User: The target is a bacterial GIY-YIG nuclease family protein.

Target sequence: MRTCYVYILSSQTRTLYVGVTSDLSRRMAEHRAKIGSRFAAKYNVTRLVHVESFDSISEAIIREKQIKGWRRSKKLALIRMHNPRWRDLADEP

Starting nanobody, numbered sequentially along the chain: QVQLQESGGGTVQPGGSLKLSCSAAPERTSRIRAMGWFRQAPGQEREFVAGINVLVGKTYYADSVKGRFTISRDNAMNAVYLQMNSVKAEDTAVYYCAAKGSPLRLRIPEEYDYWGQGTQVTVSS

Folding the sequences together gives this model.
Amino acid sequence: MRTCYVYILSSQTRTLYVGVTSDLSRRMAEHRAKIGSRFAAKYNVTRLVHVESFDSISEAIIREKQIKGWRRSKKLALIRMHNPRWRDLADEP
Amino acid sequence: QVQLQESGGGTVQPGGSLKLSCSAAPERTSRIRAMGWFRQAPGQEREFVAGINVLVGKTYYADSVKGRFTISRDNAMNAVYLQMNSVKAEDTAVYYCAAKGSPLRLRIPEEYDYWGQGTQVTVSS
Repeated sequence: MRTCYVYILSSQTRTLYVGVTSDLSRRMAEHRAKIGSRFAAKYNVTRLVHVESFDSISEAIIREKQIKGWRRSKKLALIRMHNPRWRDLADEP
Repeated sequence: QVQLQESGGGTVQPGGSLKLSCSAAPERTSRIRAMGWFRQAPGQEREFVAGINVLVGKTYYADSVKGRFTISRDNAMNAVYLQMNSVKAEDTAVYYCAAKGSPLRLRIPEEYDYWGQGTQVTVSS
């Protein structure tokens, strides 16, 4: 079984994108190459600001849909809880 | 509750190569977000050697090992490796595998939650 991830990307102006994947490394490479999401490419939404891990893709999909349905303010509050400095979780030494 | 086990240490001649392995148990530990290698020579503090962001596979190296050492990971086995090439006498140390729940600040030993017991690497003629 492979770990599944629900993640949130942010642009510089904090435009948010919520996604789910079983291969976060590949998915991040696609976002940075502006492949696989016209929205993320159009708004340069590439900073990984939030990640949740799941043992099951079914659980991850349920969570992703839940977060997608939230108001922007609730998404921002979730991110601020564990990443108040808006650090890129994919690119920090 | 994560247990790390290093292997592959030993004696190697200067200029030679050695590959260290580290496995995590339980194999599927979704809470690990970074893994790294540290080393400690007698009378010295533990120093960062190499690290990997488990989420995206990005790797980091101490300046002293860049170009000579390579960290890699086996996603299926939740294992990490350190390929040591062109070794020098100064690489002699006990090498430790470490893991943490945050993908940030991989170079700071105090931020790692789990540690192996260490494996000795000795570079001698």

All structures and effects here come from a prediction model, with no binding measurements behind them.

In the first round, what does P103I do to the nanobody?

Reply: It gives a large predicted loss. Pro103, in CDR3, rests against target Leu89, while the isoleucine variant has no reliable pose. Both residues are hydrophobic, so proline's compact shape or its restraint on the loop may be what matters.

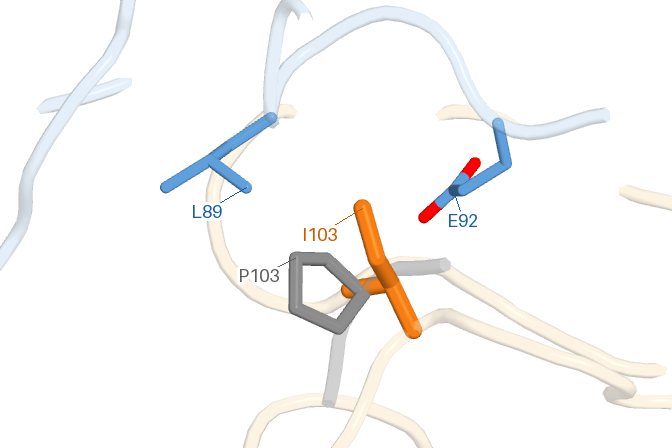
P103I near target Leu89 and Glu92, with the old side chain gray, the new one orange and target residues blue. In every panel, a dashed line is a polar contact in that particular model; the text counts only contacts that most of the models share.

User: What about R28L, S30W and N53T together?

Reply: They are predicted to impair binding severely. In CDR1, Arg28 has no stable contact, and Ser30 makes a backbone hydrogen bond to target Ser53. In CDR2, Asn53 hydrogen-bonds to the backbone of target Leu89. Threonine may be too short for that bond, but the variant cannot be placed confidently, and no edit can be singled out.

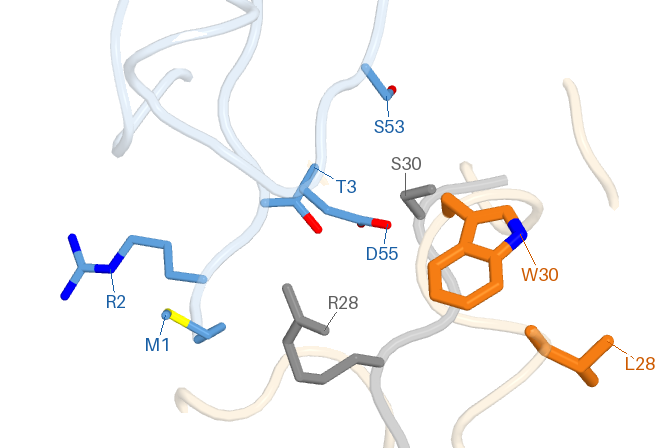
S30W and R28L, overlaid on the earlier pose, with target Met1, Arg2, Thr3, Ser53 and Asp55.

User: How do S30R, K58W and R105I fare?

Reply: The predicted loss is again large, and the binding mode becomes uncertain. Lys58 in CDR2 forms a salt bridge with target Asp91, which tryptophan cannot do. Arg105 in CDR3 shares a backbone hydrogen bond with target Pro93 but lies near the like-charged target Arg87. Any relief of that repulsion may be outweighed by the edits at 30 and 58.

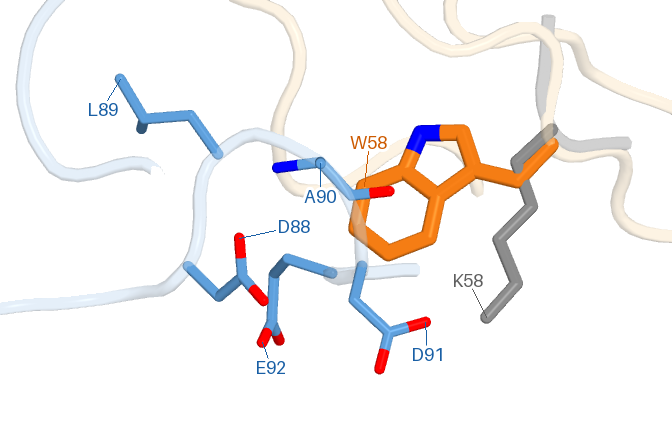
K58W, overlaid on the earlier pose, beside target Asp88 through Glu92.

User: And R33I, G101R and R105G?

Reply: These are predicted to impair binding, with no dependable pose. Isoleucine cannot reproduce the side-chain hydrogen bond from Arg33 in CDR1 to target Ser53. Gly101 has no steady contact, but arginine adds bulk and charge to CDR3. Either could offset removing the charge at 105.

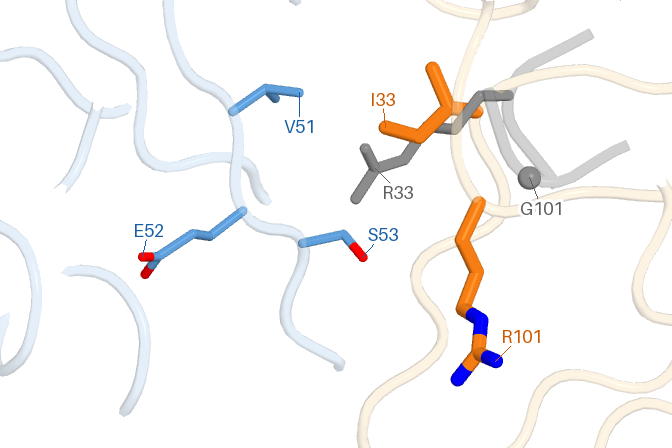
R33I and G101R with target Val51, Glu52 and Ser53.

User: What happens with R28S and L104P?

Reply: The pair brings a predicted loss. Arg28 has no regular partner, whereas Leu104 in CDR3 lies against target Arg87, Leu89 and Glu92. Proline would shorten that side chain and constrain the loop, making it the likelier cause, though no confident structure is available to show this.

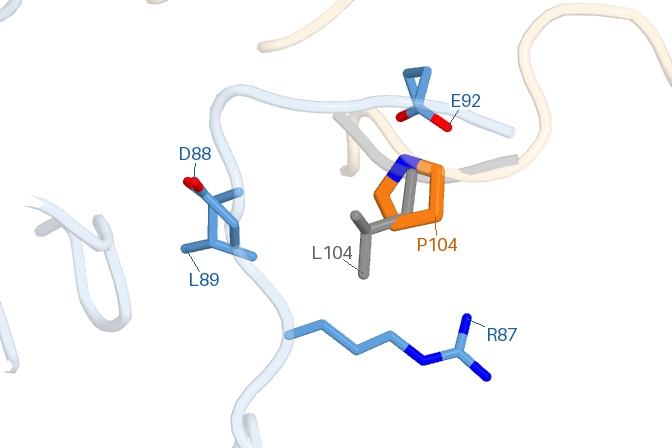
L104P with target Arg87, Asp88, Leu89 and Glu92.

User: Next, S30Y with L106I?

Reply: This is a predicted gain, and the variant becomes the parent sequence. Ser30's backbone bond to target Ser53 disappears, as does Leu106's faint contact with target Glu92 and Pro93. Neither new residue touches the target steadily, so the contacts do not explain the improvement.

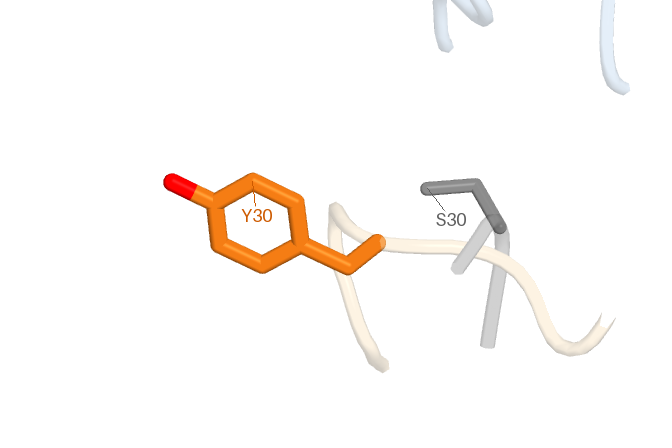
S30Y, with the old binder overlaid on the new pose and no target residue near enough to draw.

User: What do R33H, L55Y and K58Y do to that parent?

Reply: They are predicted to impair binding greatly, leaving the pose unresolved. Arg33 contacts target Val51 and Ser53, and Leu55 in CDR2 nestles against target Tyr5, Leu24 and Val51. A larger, more polar tyrosine may fit that hydrophobic patch poorly, while Tyr58 cannot form the salt bridge to target Asp91.

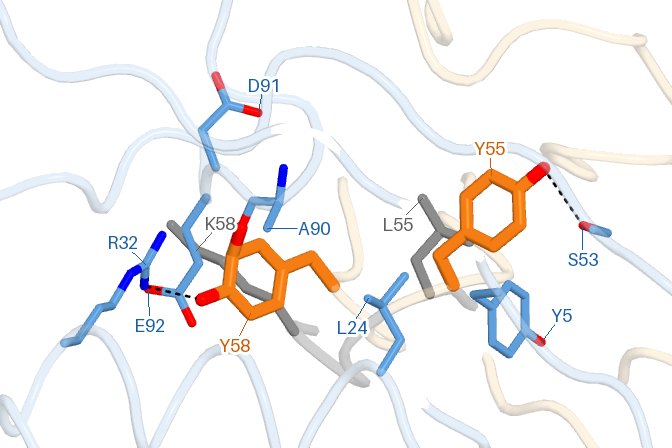
L55Y and K58Y with target Tyr5, Leu24, Arg32, Ser53, Ala90, Asp91 and Glu92.

User: What about N53W alone?

Reply: That edit produces a large predicted loss. The small amide of binder Asn53 suits a hydrogen bond to the backbone of target Leu89. The tryptophan variant finds no convincing pose, plausibly because its rigid rings cannot offer the same bond in the same space.

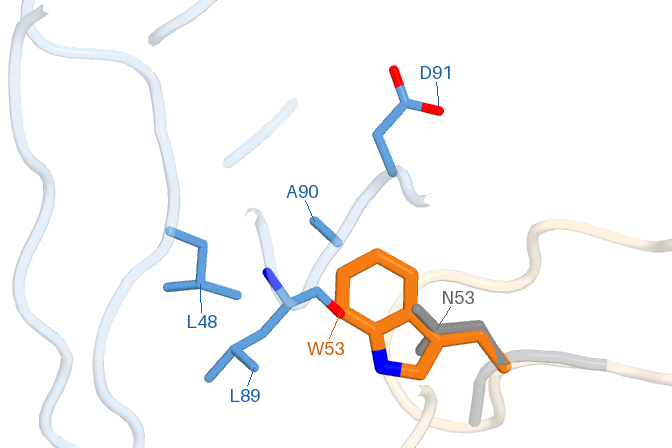
N53W, overlaid on the earlier pose, with target Leu48, Leu89, Ala90 and Asp91.

User: How does the combination of R33H, G101T and R105G do?

Reply: It is predicted to improve binding, and all three edits enter the parent sequence. His33 keeps arginine's packing on target Val51 and its hydrogen bond to target Ser53. Position 101 still has no steady contact. Gly105 only grazes target Glu92, giving up a backbone bond to it, but removes the positive charge near target Arg87, which may help.

Elsewhere, Tyr30 now packs against target Thr3 and Phe54, while Val56 stops packing on target Ser25. R33H and R105G each appeared in an earlier losing combination, so those losses need not have come from them.

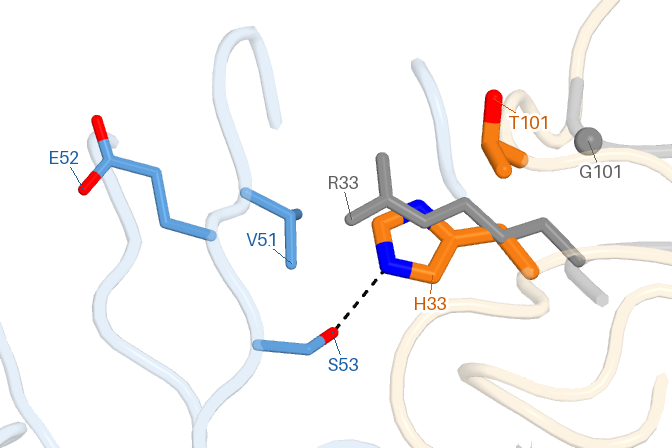
R33H and G101T with target Val51, Glu52 and Ser53.

User: What follows from L55V, V56M and G105K?

Reply: A large predicted loss follows, with no trustworthy pose. Valine at 55 may fall short of target Tyr5, Leu24 and Val51, and methionine may crowd the spot where Val56 meets target Ala90. Lysine also restores a positive charge where Gly105 skims target Glu92. Their shares cannot be separated.

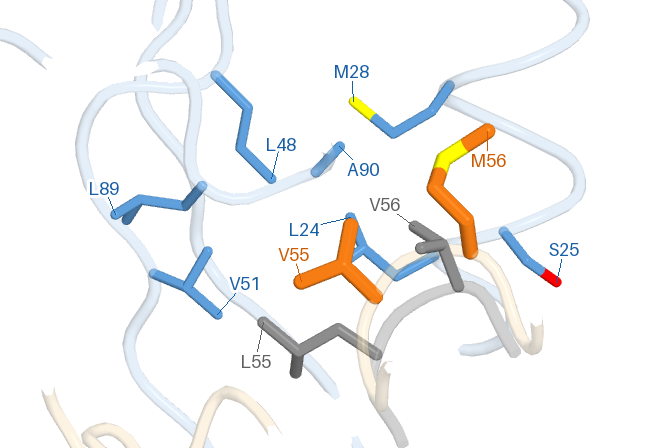
L55V and V56M with target Leu24, Ser25, Met28, Leu48, Val51, Leu89 and Ala90.

User: And R31A with Y60L?

Reply: Predicted binding is badly impaired, and the placement is uncertain. Arg31 in CDR1 only brushes target Ser53. Tyr60 in CDR2 lies against target Glu92 and Pro93 and hydrogen-bonds to the Glu92 backbone. Leucine lacks both ring and hydroxyl, so Y60L is the stronger suspect.

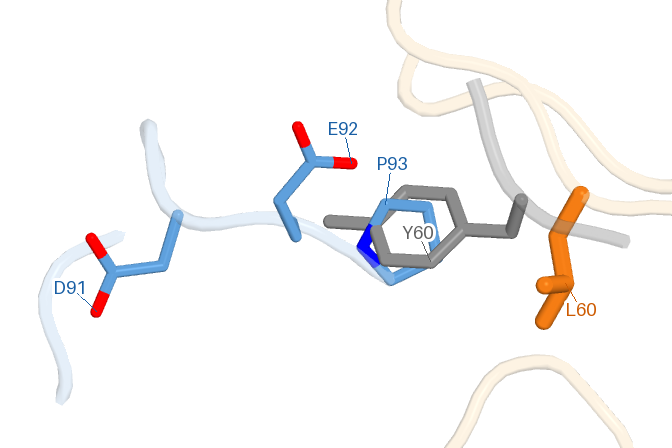
Y60L with target Asp91, Glu92 and Pro93.

User: What does V56L do by itself?

Reply: It causes a large predicted loss. Val56 packs against target Ala90, and with leucine no reliable pose emerges. Since the edit adds just one carbon and moves the branch outward, this position seems to need a particular shape as well as hydrophobicity.

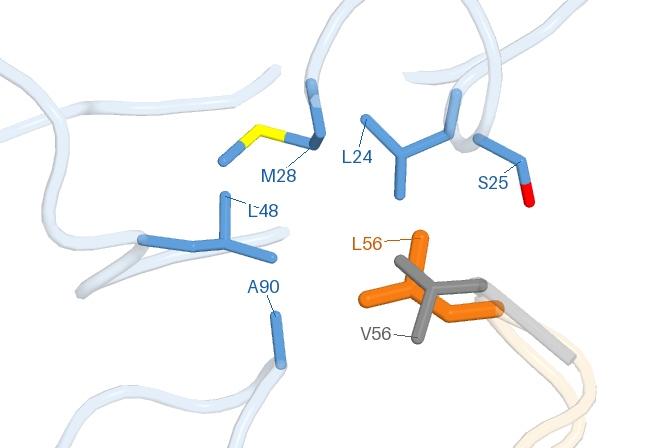
V56L with target Leu24, Ser25, Met28, Leu48 and Ala90.

User: How about K100A?

Reply: It yields a predicted gain and joins the parent sequence. Neither lysine nor alanine at this CDR3 position has a lasting target contact. An effect on loop shape or overall charge is possible, but the contacts offer no explanation.

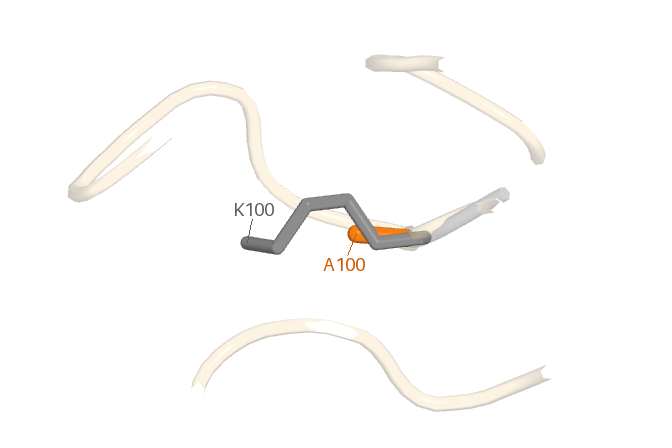
K100A, with no target residue close enough to show.

User: What is the effect of N53V?

Reply: It is predicted to impair binding sharply, with no settled pose. Valine is close to asparagine in size, but its side chain cannot hydrogen-bond to the backbone of target Leu89. Together with N53W, this suggests that binder position 53 needs a compact polar group.

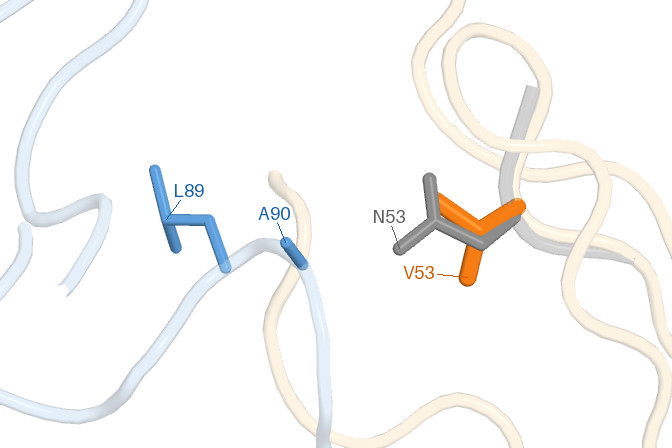
N53V, overlaid on the earlier pose, with target Leu89 and Ala90.

User: What about V56I and L104M?

Reply: The predicted loss is large, and the complex cannot be modelled confidently. Val56 touches target Ala90 and makes a backbone hydrogen bond to target Ser25, while Leu104 packs against target Arg87, Leu89 and Glu92. Both replacements stay hydrophobic, so extra bulk at 56 or a changed shape at 104 could be responsible.

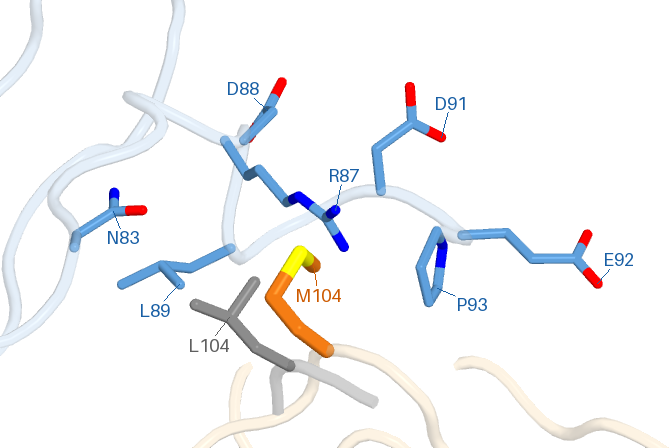
L104M with target Asn83, Arg87 through Leu89, and Asp91 through Pro93.

User: And N53F with L104H?

Reply: They too are predicted to impair binding heavily, without a clear pose. Phenylalanine cannot make Asn53's bond to the backbone of target Leu89, and histidine puts a polar ring where Leu104 packs on that same residue and its neighbors. The single edits at 53 suggest N53F could be enough.

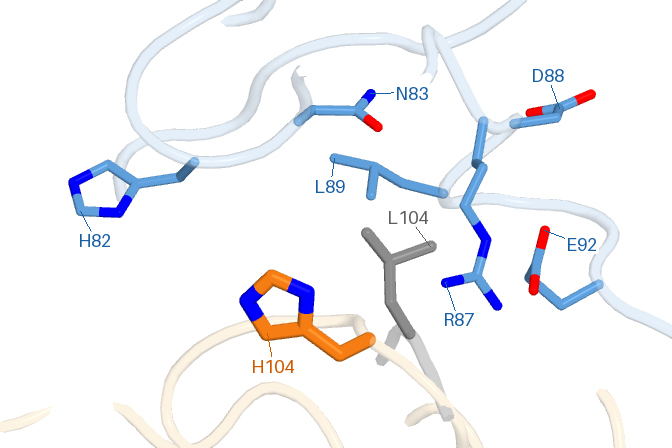
L104H, overlaid on the earlier pose, with target His82, Asn83, Arg87, Asp88, Leu89 and Glu92.

User: What does R107L do?

Reply: It is predicted to improve binding and is kept. Leucine, like arginine, makes only slight contact from CDR3 with target Pro93, so the effect is probably indirect. Val56 packs on target Ser25 again. Lys58 and Tyr60 switch their hydrogen bonds from the backbone of target Glu92 to that of Asp91, and Lys58 loses its salt bridge, which therefore appears dispensable here.

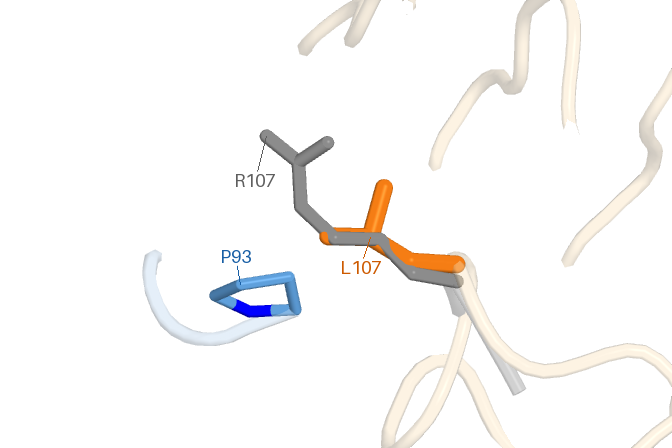
R107L beside target Pro93.

User: Which design is best overall, and what does this target want?

Reply: The best carries S30Y, R33H, K100A, G101T, R105G, L106I and R107L. It shows a large predicted gain over the start and has a confidently modelled interface.

Final sequence: QVQLQESGGGTVQPGGSLKLSCSAAPERTYRIHAMGWFRQAPGQEREFVAGINVLVGKTYYADSVKGRFTISRDNAMNAVYLQMNSVKAEDTAVYYCAAATSPLGILIPEEYDYWGQGTQVTVSS

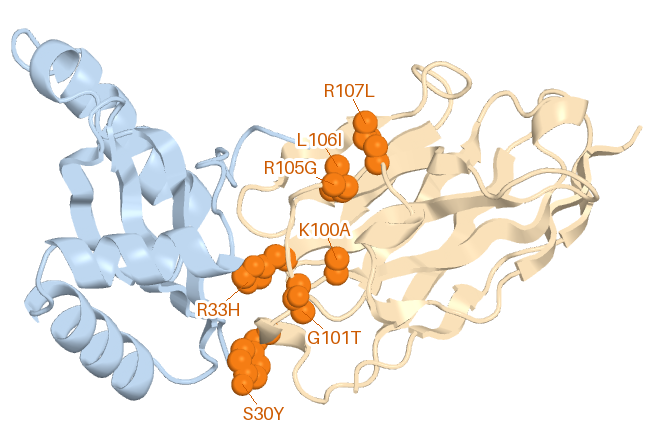
The final complex, with the target pale blue, the binder pale orange and the changed side chains as orange spheres.

In CDR2, the predictions favor a small amide, Asn53, bonded to the backbone of target Leu89, along with closely fitted aliphatic side chains: Leu55 on target Tyr5, Leu24 and Val51, and Val56 on target Ser25 and Ala90. Lys58 and Tyr60 supply hydrogen bonds to the backbone of target Asp91, and the tyrosine ring covers target Pro93.

In CDR1, they favor a hydrogen-bonding His33 by target Val51 and Ser53, with an aromatic Tyr30 across target Thr3, Ser53, Phe54 and Asp55. In CDR3, hydrophobic Pro103 and Leu104 meet target Leu89, with Leu104 also on Arg87, and Ile106 meets target Pro93. Uncharged residues are favored at 100, 105 and 107, although charge itself is not shown to be the reason.

The predictions argue against bulky or nonpolar replacements for Asn53, enlarging Val56 and exchanging Pro103 for isoleucine. Edits at binder positions 55, 58, 60 and 104 also look risky, but that evidence comes only from combinations.